Antibody variants against an anti-sigma factor antagonist

The antibody Fv described here covers a mostly helical surface, with adjoining loops, on an anti-sigma factor antagonist from Actinomycetota. This surface mixes hydrophobic side chains with serines and charged residues.

Target sequence: MSFTTKVHTDDGVVTIRLTGELDSRSAPSLNEIIVEATESTVRRLVLLAEDLTYMSSAGLRCLVFAHQKLGRGVDIVLVGATPEVAETIRLTGFDRSLVMQGATER

Starting design: VH: EVQLVESGAEVKKPGSSVKVSCKASGGTFNIDAISWVRQAPGQGLEWMGRIDPFFGATRYAQKFQGRVTITADESTSTAYMELSSLRSEDTAVYYCARPDDDLDDNALGYWGQGTTVTVSS VL: QSALTQPASVSGSLGQSVTISCTGTSSEVGHRFVVSWYQQHPGKAPNLMIYDTDRPSGVSNRFSGSKSGNTASLTISGLQAEDEADYYCSSQGKKLTLVFGGGTKLTVL

The predicted pose of the binder on its target:
């Protein structure tokens, strides 16, 4: 079960690169990373998902908690999600609560 | 200590509808997915569908598409399953279930006691 | 179409081990096959025993899960009389649906 992140913060923009599988085993570690990275004021949370190969419902709940924690004033941007991950998000309706930028971005 | 309590047994005539309720208590409810699973006498478990109360999104097994409607009332922590156009083969025990905290939707750790629905003339 | 295949029945003697298989098709499993196992005694709701290869809190360590390819296995060691029950596997189906295997009746001899 391989899941890794890289975190970068610049001027209130928190960027997290997601690599591997986000499921019930890895979601707790991502939750801790998000909580730590957003202790200070956050203007935007950017999730780089080009190397995110799988996301379960437990993984999605981690992102829902981030959305709830950050509130309406902070956009969560998901970049480069695979078709399978994007479908997961869309089927649950969570796509309405975040900004998705995919490989077909103009 | 999550608990799921279902409504009481029902006897229905063919062609009618039944609506079973599932009240949840304990645990965290605002993002929990509630599934409905039925079991006919002497038969296996059959997943019917699921609702995510936070988003209101539903998913139905193909077999029940068009006959089942799953809803939730967040204010009362209650999910509902309505099955229409009942036939004798819909006689079964109907369970509600939800995942364990922090697990996926296929890890149903909490189950209601089951509601027996009997369809006969 | 179908989904998860389990043997209809298995048996074992007190104190022995038994293994119940759950096989998905290539079209169902994709490259990530995660199976949950449930125990159900007559007249009772199912009880989650295993998620993938992990054991939920409160489940005896006599129960273990494993997988290889598109087959998952539930192993019950040190069989006891109360292990006599029906056992179901489940997996995520297409478009976030859920599917159950047909069930396996375990008889303890």
């Amino acid at each position: 079960m391989s899941f890794t992140t890289k975190v970068h913060t610049d001027d209130g923009v928190v960027t997290i690169r997601l690599t591997g599988e986000l499921d019930s085993r890895s979601a707790p570690s991502l939750n801790e990373i998000i909580v730590e990275a957003t202790e200070s004021t956050v203007r935007r949370l950017v999730l780089l998902a080009e190397d995110l190969t799988y996301m379960s419902s437990a993984g999605l709940r981690c992102l829902v908690f981030a959305h709830q924690k950050l509130g309406r004033g902070v956009d969560i941007v998901l970049v480069g999600a695979t078709p399978e991950v994007a479908e997961t998000i869309r089927l649950t309706g969570f796509d309405r609560s975040l900004v998705m930028q995919g490989a077909t971005e103009r | 200590e999550v608990q799921l309590v279902e409504s009481g047994a029902e006897v229905k005539k063919p062609g009618s509808s039944v609506k079973v309720s599932c009240k949840a208590s304990g645990g965290t409810f605002n993002i929990d997915a509630i599934s409905w699973v039925r079991q006919a006498p002497g038969q296996g478990l059959e997943w019917m569908g699921r609702i995510d109360p936070f988003f209101g999104a539903t998913r139905y097994a193909q077999k029940f598409q068009g006959r089942v409607t799953i809803t939730a009332d967040e204010s009362t922590s209650t999910a509902y399953m309505e099955l229409s156009s009942l036939r004798s083969e819909d006689t079964a025990v109907y369970y509600c279930a939800r995942p364990d905290d922090d697990l996926d939707d296929n890890a149903l750790g909490y189950w209601g006691q089951g509601t027996t629905v009997t369809v006969s003339s | 179409q179908s989904a998860l295949t389990q043997p209809a029945s298995v048996s074992g003697s007190l104190g022995q081990s038994v293994t119940i298989s759950c096989t998905g098709t290539s079209s169902e499993v994709g490259h990530r096959f995660v199976v949950s196992w449930y125990q159900q005694h007559p007249g009772k709701a199912p009880n989650l025993m295993i998620y993938d290869t992990d054991r939920p809190s409160g489940v005896s360590n006599r129960f273990s899960g494993s997988k290889s390819g598109n087959t998952a296995s539930l192993t019950i060691s040190g069989l006891q009389a109360e292990d006599e029950a029906d056992y179901y596997c489940s997996s995520q189906g297409k478009k976030l649906t859920l599917v159950f295997g047909g069930g396996t009746k375990l008889t303890v001899l």

All structures and binding outcomes here come from computation, and none is measured. Residues are numbered sequentially along each chain, not by an antibody scheme. Each trial is compared with the parent, the best design up to that point.

1. Q: Heavy-chain Asp105, in CDR-H3, hydrogen-bonds to target Ser57 and forms a salt bridge with target Arg61. Will the target be bound less tightly after p.Asp105Glu? A: Yes, less tightly, by prediction, and the parent stays. The variant cannot be placed reliably, so its contacts are unknown. Glutamate keeps the charge but is longer, which suggests that reach matters here.

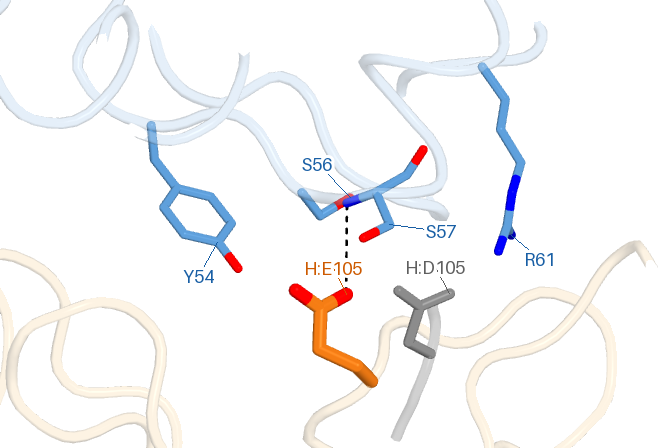
Heavy-chain p.Asp105Glu near target Tyr54, Ser56, Ser57 and Arg61, with the old side chain gray, the new one orange and target residues blue. In every panel, a dashed line is a polar contact in that particular model; the discussion ignores those that don't recur across predictions.

2. Q: Heavy-chain Asp32, in CDR-H1, makes no lasting contact with the target. Does p.Asp32Tyr improve complementarity at the interface? A: Yes, predicted binding improves greatly, and this variant becomes the parent. Tyr32 lies against target Arg61, and its ring probably gives the arginine a broad face to rest on. Nearby, heavy-chain Asn30, Asp52 and Phe55 gain contacts with target Gln68, Thr92 and Ser97, respectively. Heavy-chain Ile31 leaves target Arg61, and heavy-chain Phe54 and Phe55 leave target Val64.

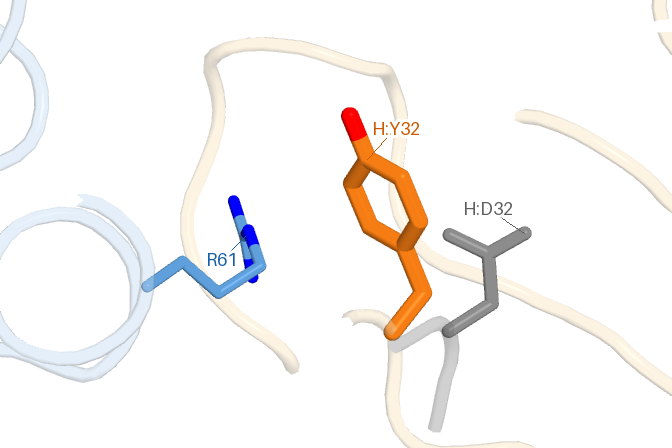
Heavy-chain p.Asp32Tyr beside target Arg61.

3. Q: Heavy-chain Leu103, in CDR-H3, hydrogen-bonds through its backbone to target Arg61. Would p.Leu103Tyr be a gain or a loss for binding? A: Neither one, as modelled, so the parent is kept. Tyr103 makes the same bond, which may explain the tolerance, although light-chain Asp52 loses its salt bridge with target Arg25.

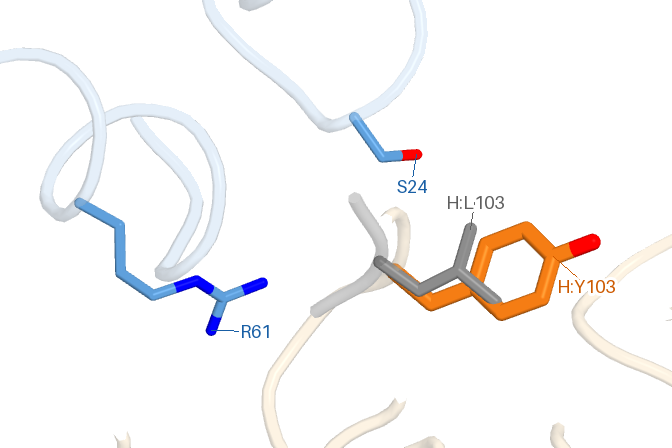
Heavy-chain p.Leu103Tyr with target Ser24 and Arg61.

4. Q: Heavy-chain Asp104, in CDR-H3, hydrogen-bonds to target Ser56 and Ser57 and to the backbone of target Ser57 and Ala58. Would p.Asp104Tyr hurt how this binder sticks? A: Yes, it is predicted to hurt badly, and the swap is dropped. No dependable model of the complex emerges. A small carboxylate suits the hydroxyls and backbone NH groups at the start of a helix, and a bulky, neutral ring probably cannot replace it.

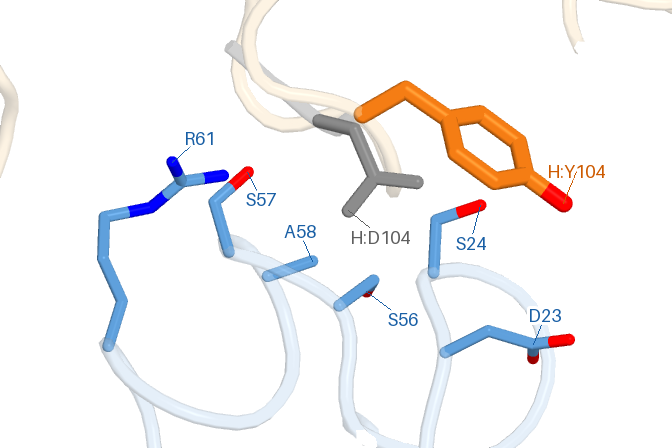
Heavy-chain p.Asp104Tyr, overlaid on the parent's pose, with target Ser56, Ser57, Ala58 and their neighbours.

5. Q: Heavy-chain Arg59, in CDR-H2, rests against target Leu91. Briefly, what does p.Arg59Met do to binding? A: It has no real predicted effect, and the parent stays. Met59 also rests on that leucine, so the contact seems to need no charge. Light-chain His31 gains a contact with target Glu84, while light-chain Thr53 loses its hydrogen bond to target Arg25.

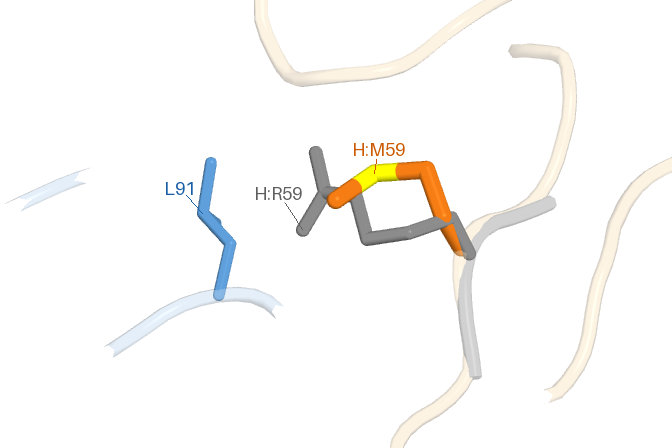
Heavy-chain p.Arg59Met beside target Leu91.

6. Q: Heavy-chain Leu103 holds target Arg61 by a backbone hydrogen bond. Will the target be bound less tightly after p.Leu103Ala? A: No, about equally tightly in the model, and the parent is unchanged. Ala103 keeps the bond, suggesting that bulk is dispensable here. Heavy-chain Ile31 and Asp101 pick up contacts with target Arg61, and heavy-chain Phe54 parts from target Gln68.

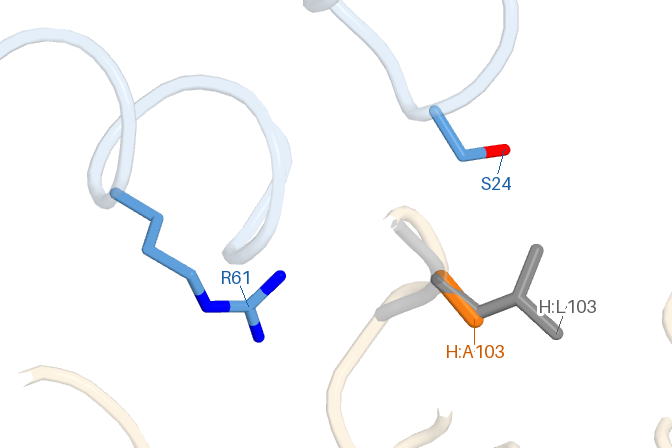
Heavy-chain p.Leu103Ala with target Ser24 and Arg61.

7. Q: Heavy-chain Asn30, in CDR-H1, hydrogen-bonds to target Gln68, and heavy-chain Asp52, in CDR-H2, sits against target Thr92. Does p.Asn30Ser/p.Asp52Phe improve complementarity? A: No, predicted binding is essentially unchanged, and neither swap is kept. Both new residues preserve the old contacts. Heavy-chain Ile31 regains target Arg61, heavy-chain Phe55 trades target Ser97 for Val64, and heavy-chain Asp105 loses a hydrogen bond to target Ser57. These shifts may offset one another.

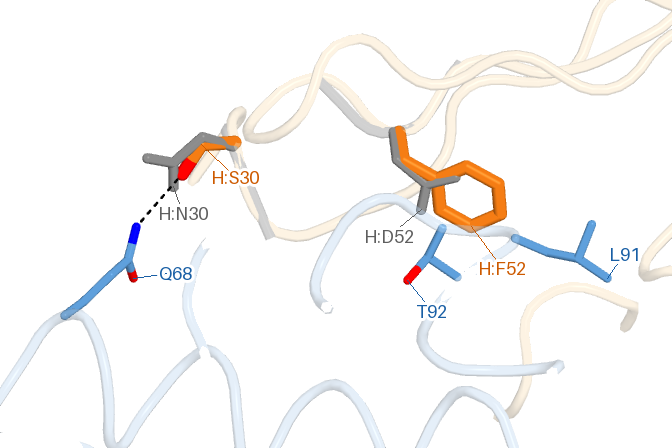
Heavy-chain p.Asn30Ser/p.Asp52Phe with target Gln68, Leu91 and Thr92.

8. Q: Heavy-chain Phe54, in CDR-H2, leans on target His67 and Gln68. Would p.Phe54Ile be a gain or a loss for binding? A: A predicted gain, and this variant becomes the parent. Ile54 meets target Val64 instead, and heavy-chain Phe55 joins it there, leaving target Ser97. Heavy-chain Ile31 and Asp101 gain contacts with target Arg61, though heavy-chain Asp105 loses a hydrogen bond to target Ser57. The smaller, branched side chain probably lets the loop settle against the hydrophobic valine.

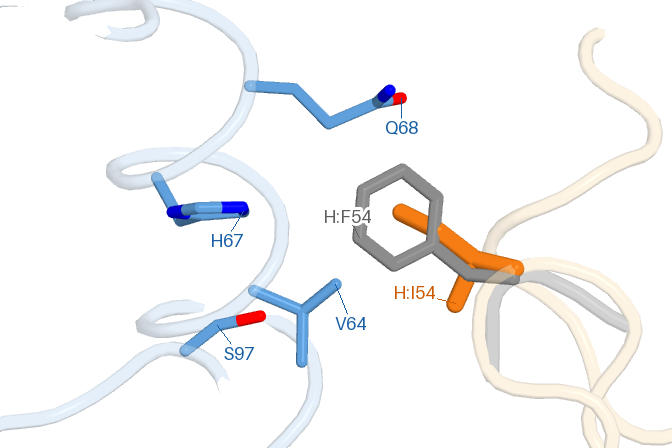
Heavy-chain p.Phe54Ile among target Val64, His67, Gln68 and Ser97.

9. Q: Light-chain His31, in CDR-L1, touches target Tyr54. Would p.His31Arg hurt how this binder sticks? A: No, little effect is expected, and the parent stays. Arg31 finds no stable partner on the target, so the histidine's contact probably contributes little.

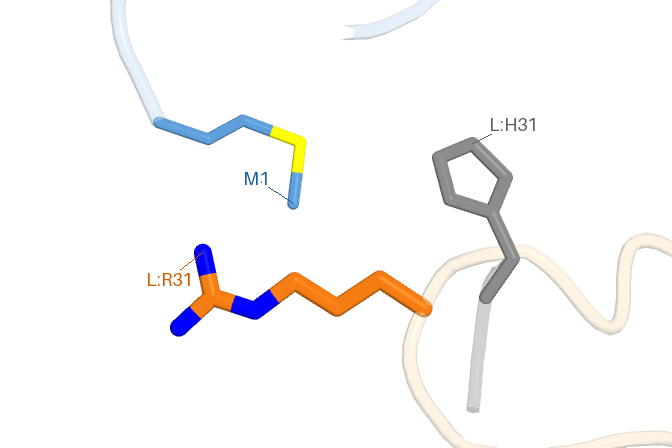
Light-chain p.His31Arg, with the parent overlaid on the variant's pose and target Met1 drawn.

10. Q: Heavy-chain Tyr32 lies against target Arg61, while heavy-chain Asp102, in CDR-H3, only grazes target Ser24, Ala58 and Arg61. Briefly, what does p.Tyr32Gly/p.Asp102Ile do to binding? A: It severely impairs predicted binding, and both swaps are dropped. Gly32 hardly reaches the arginine, and Ile102 grazes the same residues as before. Heavy-chain Ile31 loses target Arg61 and Val64, and heavy-chain Asp52 loses target Thr92. Trial 2 makes the missing ring a likely cause, but a cost from Ile102 cannot be excluded.

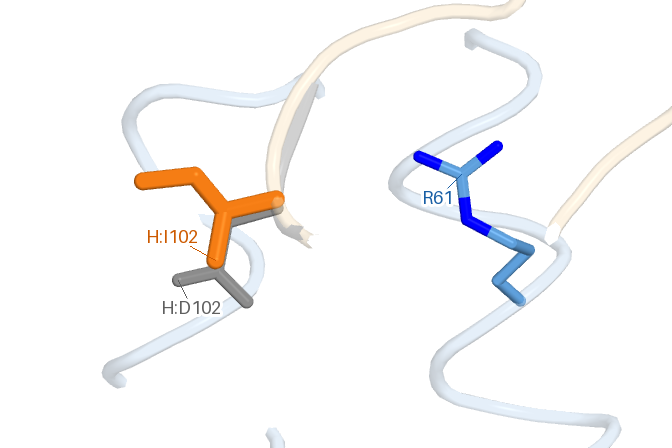
Heavy-chain p.Asp102Ile beside target Arg61.

11. Q: Heavy-chain Asn30 still hydrogen-bonds to target Gln68, and heavy-chain Asp52 still sits against target Thr92. Will the target be bound less tightly after p.Asn30Ser/p.Asp52Leu? A: No, more tightly, by prediction, and both swaps enter the parent. Ser30 only brushes the glutamine, Leu52 keeps the threonine contact, and heavy-chain Phe55 regains target Ser97. Leucine may suit the threonine's methyl group better than a charged side chain does. Neither swap is tested alone, however, and trial 7 uses a different parent, so the credit belongs to the pair.

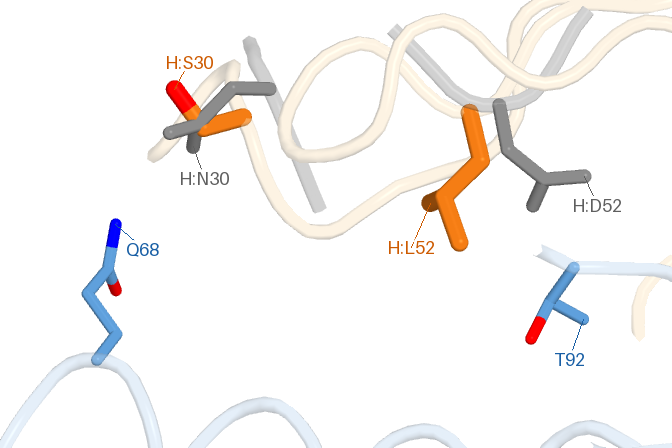
Heavy-chain p.Asn30Ser/p.Asp52Leu with target Gln68 and Thr92.

12. Q: Heavy-chain Ile31, in CDR-H1, nestles against target Arg61, Val64 and Gln68, and heavy-chain Leu52 touches target Thr92. Does p.Ile31Phe/p.Leu52Phe improve complementarity? A: No, predicted binding worsens, and the parent stays. Phe31 contacts target Val64, Phe65 and Gln68 but not Arg61, while Phe52 keeps the threonine. Light-chain Leu96 gains target Thr88, but heavy-chain Phe55 loses target His67, and heavy-chain Asp104 loses its hydrogen bonds to target Ser57. The added bulk may displace neighbouring loops, though neither ring can be singled out.

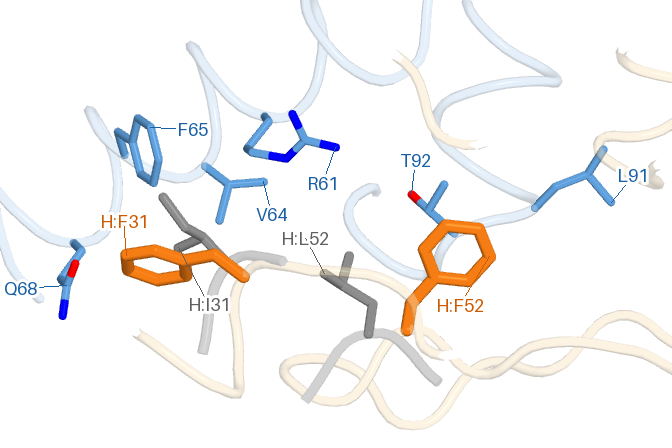
Heavy-chain p.Ile31Phe/p.Leu52Phe with target Arg61, Val64, Phe65, Gln68, Leu91 and Thr92.

13. Q: Heavy-chain Ile54 touches target Val64, and heavy-chain Asp104 hydrogen-bonds to target Ser56, Ser57 and Ala58. Would p.Ile54Leu/p.Asp104Ser be a gain or a loss for binding? A: A large predicted loss, so neither swap is kept. Leu54 shifts to target Gln68, and Ser104 bonds to target Ser24 and Ser56 but not Ser57 or Ala58. Heavy-chain Phe55 loses target His67, while light-chain Thr53 gains a hydrogen bond to target Arg25. Trial 4 points to the lost aspartate as a likely cause, although Leu54 may add to the cost.

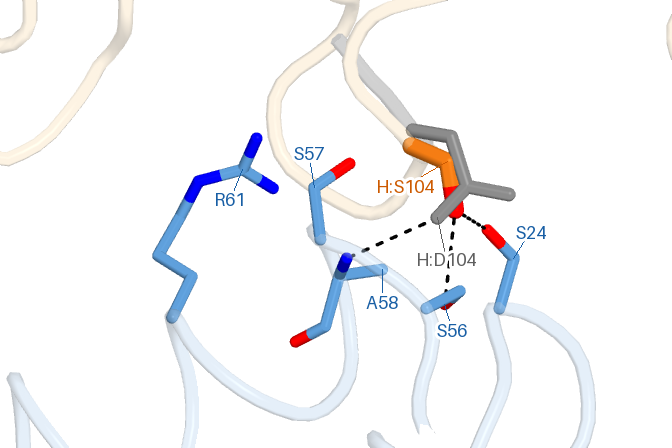
Heavy-chain p.Asp104Ser with target Ser24, Ser56, Ser57, Ala58 and Arg61.

14. Q: Heavy-chain Leu103 still offers its backbone to target Arg61. Would p.Leu103Gln hurt how this binder sticks? A: No, the prediction shows no real effect, and the parent stays. Gln103 keeps the backbone bond and adds a hydrogen bond to target Ser24, which loses its contact with light-chain Tyr51. As with tyrosine and alanine, the backbone seems to be what counts.

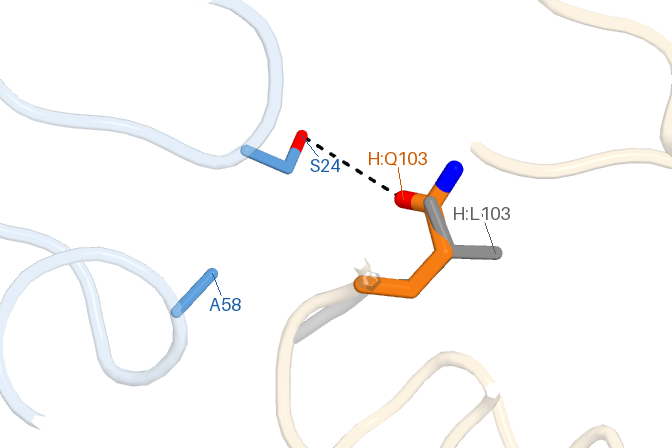
Heavy-chain p.Leu103Gln with target Ser24 and Ala58.

15. Q: Light-chain Arg32, in CDR-L1, forms a salt bridge with target Glu21 and lies against target Tyr54. Briefly, what does p.Arg32Asn do to binding? A: It has essentially no computed effect, and the parent is kept. Asn32 scarcely reaches the glutamate, but light-chain His31 now contacts both target residues, which may compensate.

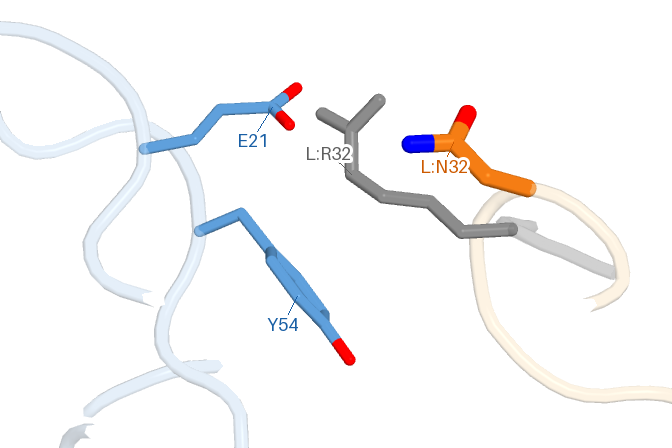
Light-chain p.Arg32Asn with target Glu21 and Tyr54.

The best design overall is the variant from trial 11, which carries heavy-chain p.Asn30Ser/p.Asp32Tyr/p.Asp52Leu/p.Phe54Ile and the starting light chain. It is predicted to bind far better than the start, and its interface is modelled with confidence.

Final design: VH: EVQLVESGAEVKKPGSSVKVSCKASGGTFSIYAISWVRQAPGQGLEWMGRILPIFGATRYAQKFQGRVTITADESTSTAYMELSSLRSEDTAVYYCARPDDDLDDNALGYWGQGTTVTVSS VL: QSALTQPASVSGSLGQSVTISCTGTSSEVGHRFVVSWYQQHPGKAPNLMIYDTDRPSGVSNRFSGSKSGNTASLTISGLQAEDEADYYCSSQGKKLTLVFGGGTKLTVL

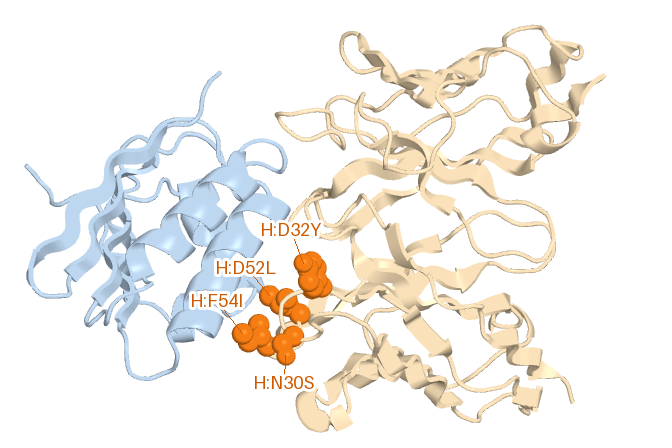
The whole final complex, with the target pale blue, the binder pale orange and the side chains that differ from the start as orange spheres.

For this target, the predictions favor short acidic side chains at heavy-chain positions 104 and 105, facing target Ser56, Ser57, Ala58 and Arg61. They also favor a tyrosine ring at heavy-chain position 32 against that arginine. Around target Val64 and Thr92, they favor medium-sized aliphatic residues: heavy-chain Ile54 and, on evidence from paired swaps only, Ile31 and Leu52, the latter accompanied by Ser30. Heavy-chain Phe55 and the light-chain aspartates facing target Arg25 also form part of the modelled interface, but no trial changes them.

Heavy-chain positions 59 and 103 and light-chain positions 31 and 32 accept the swaps tried with little predicted effect. In the heavy chain, the predictions argue against lengthening Asp105, replacing Asp104, stripping the ring from Tyr32, or placing phenylalanines at positions 31 and 52 together.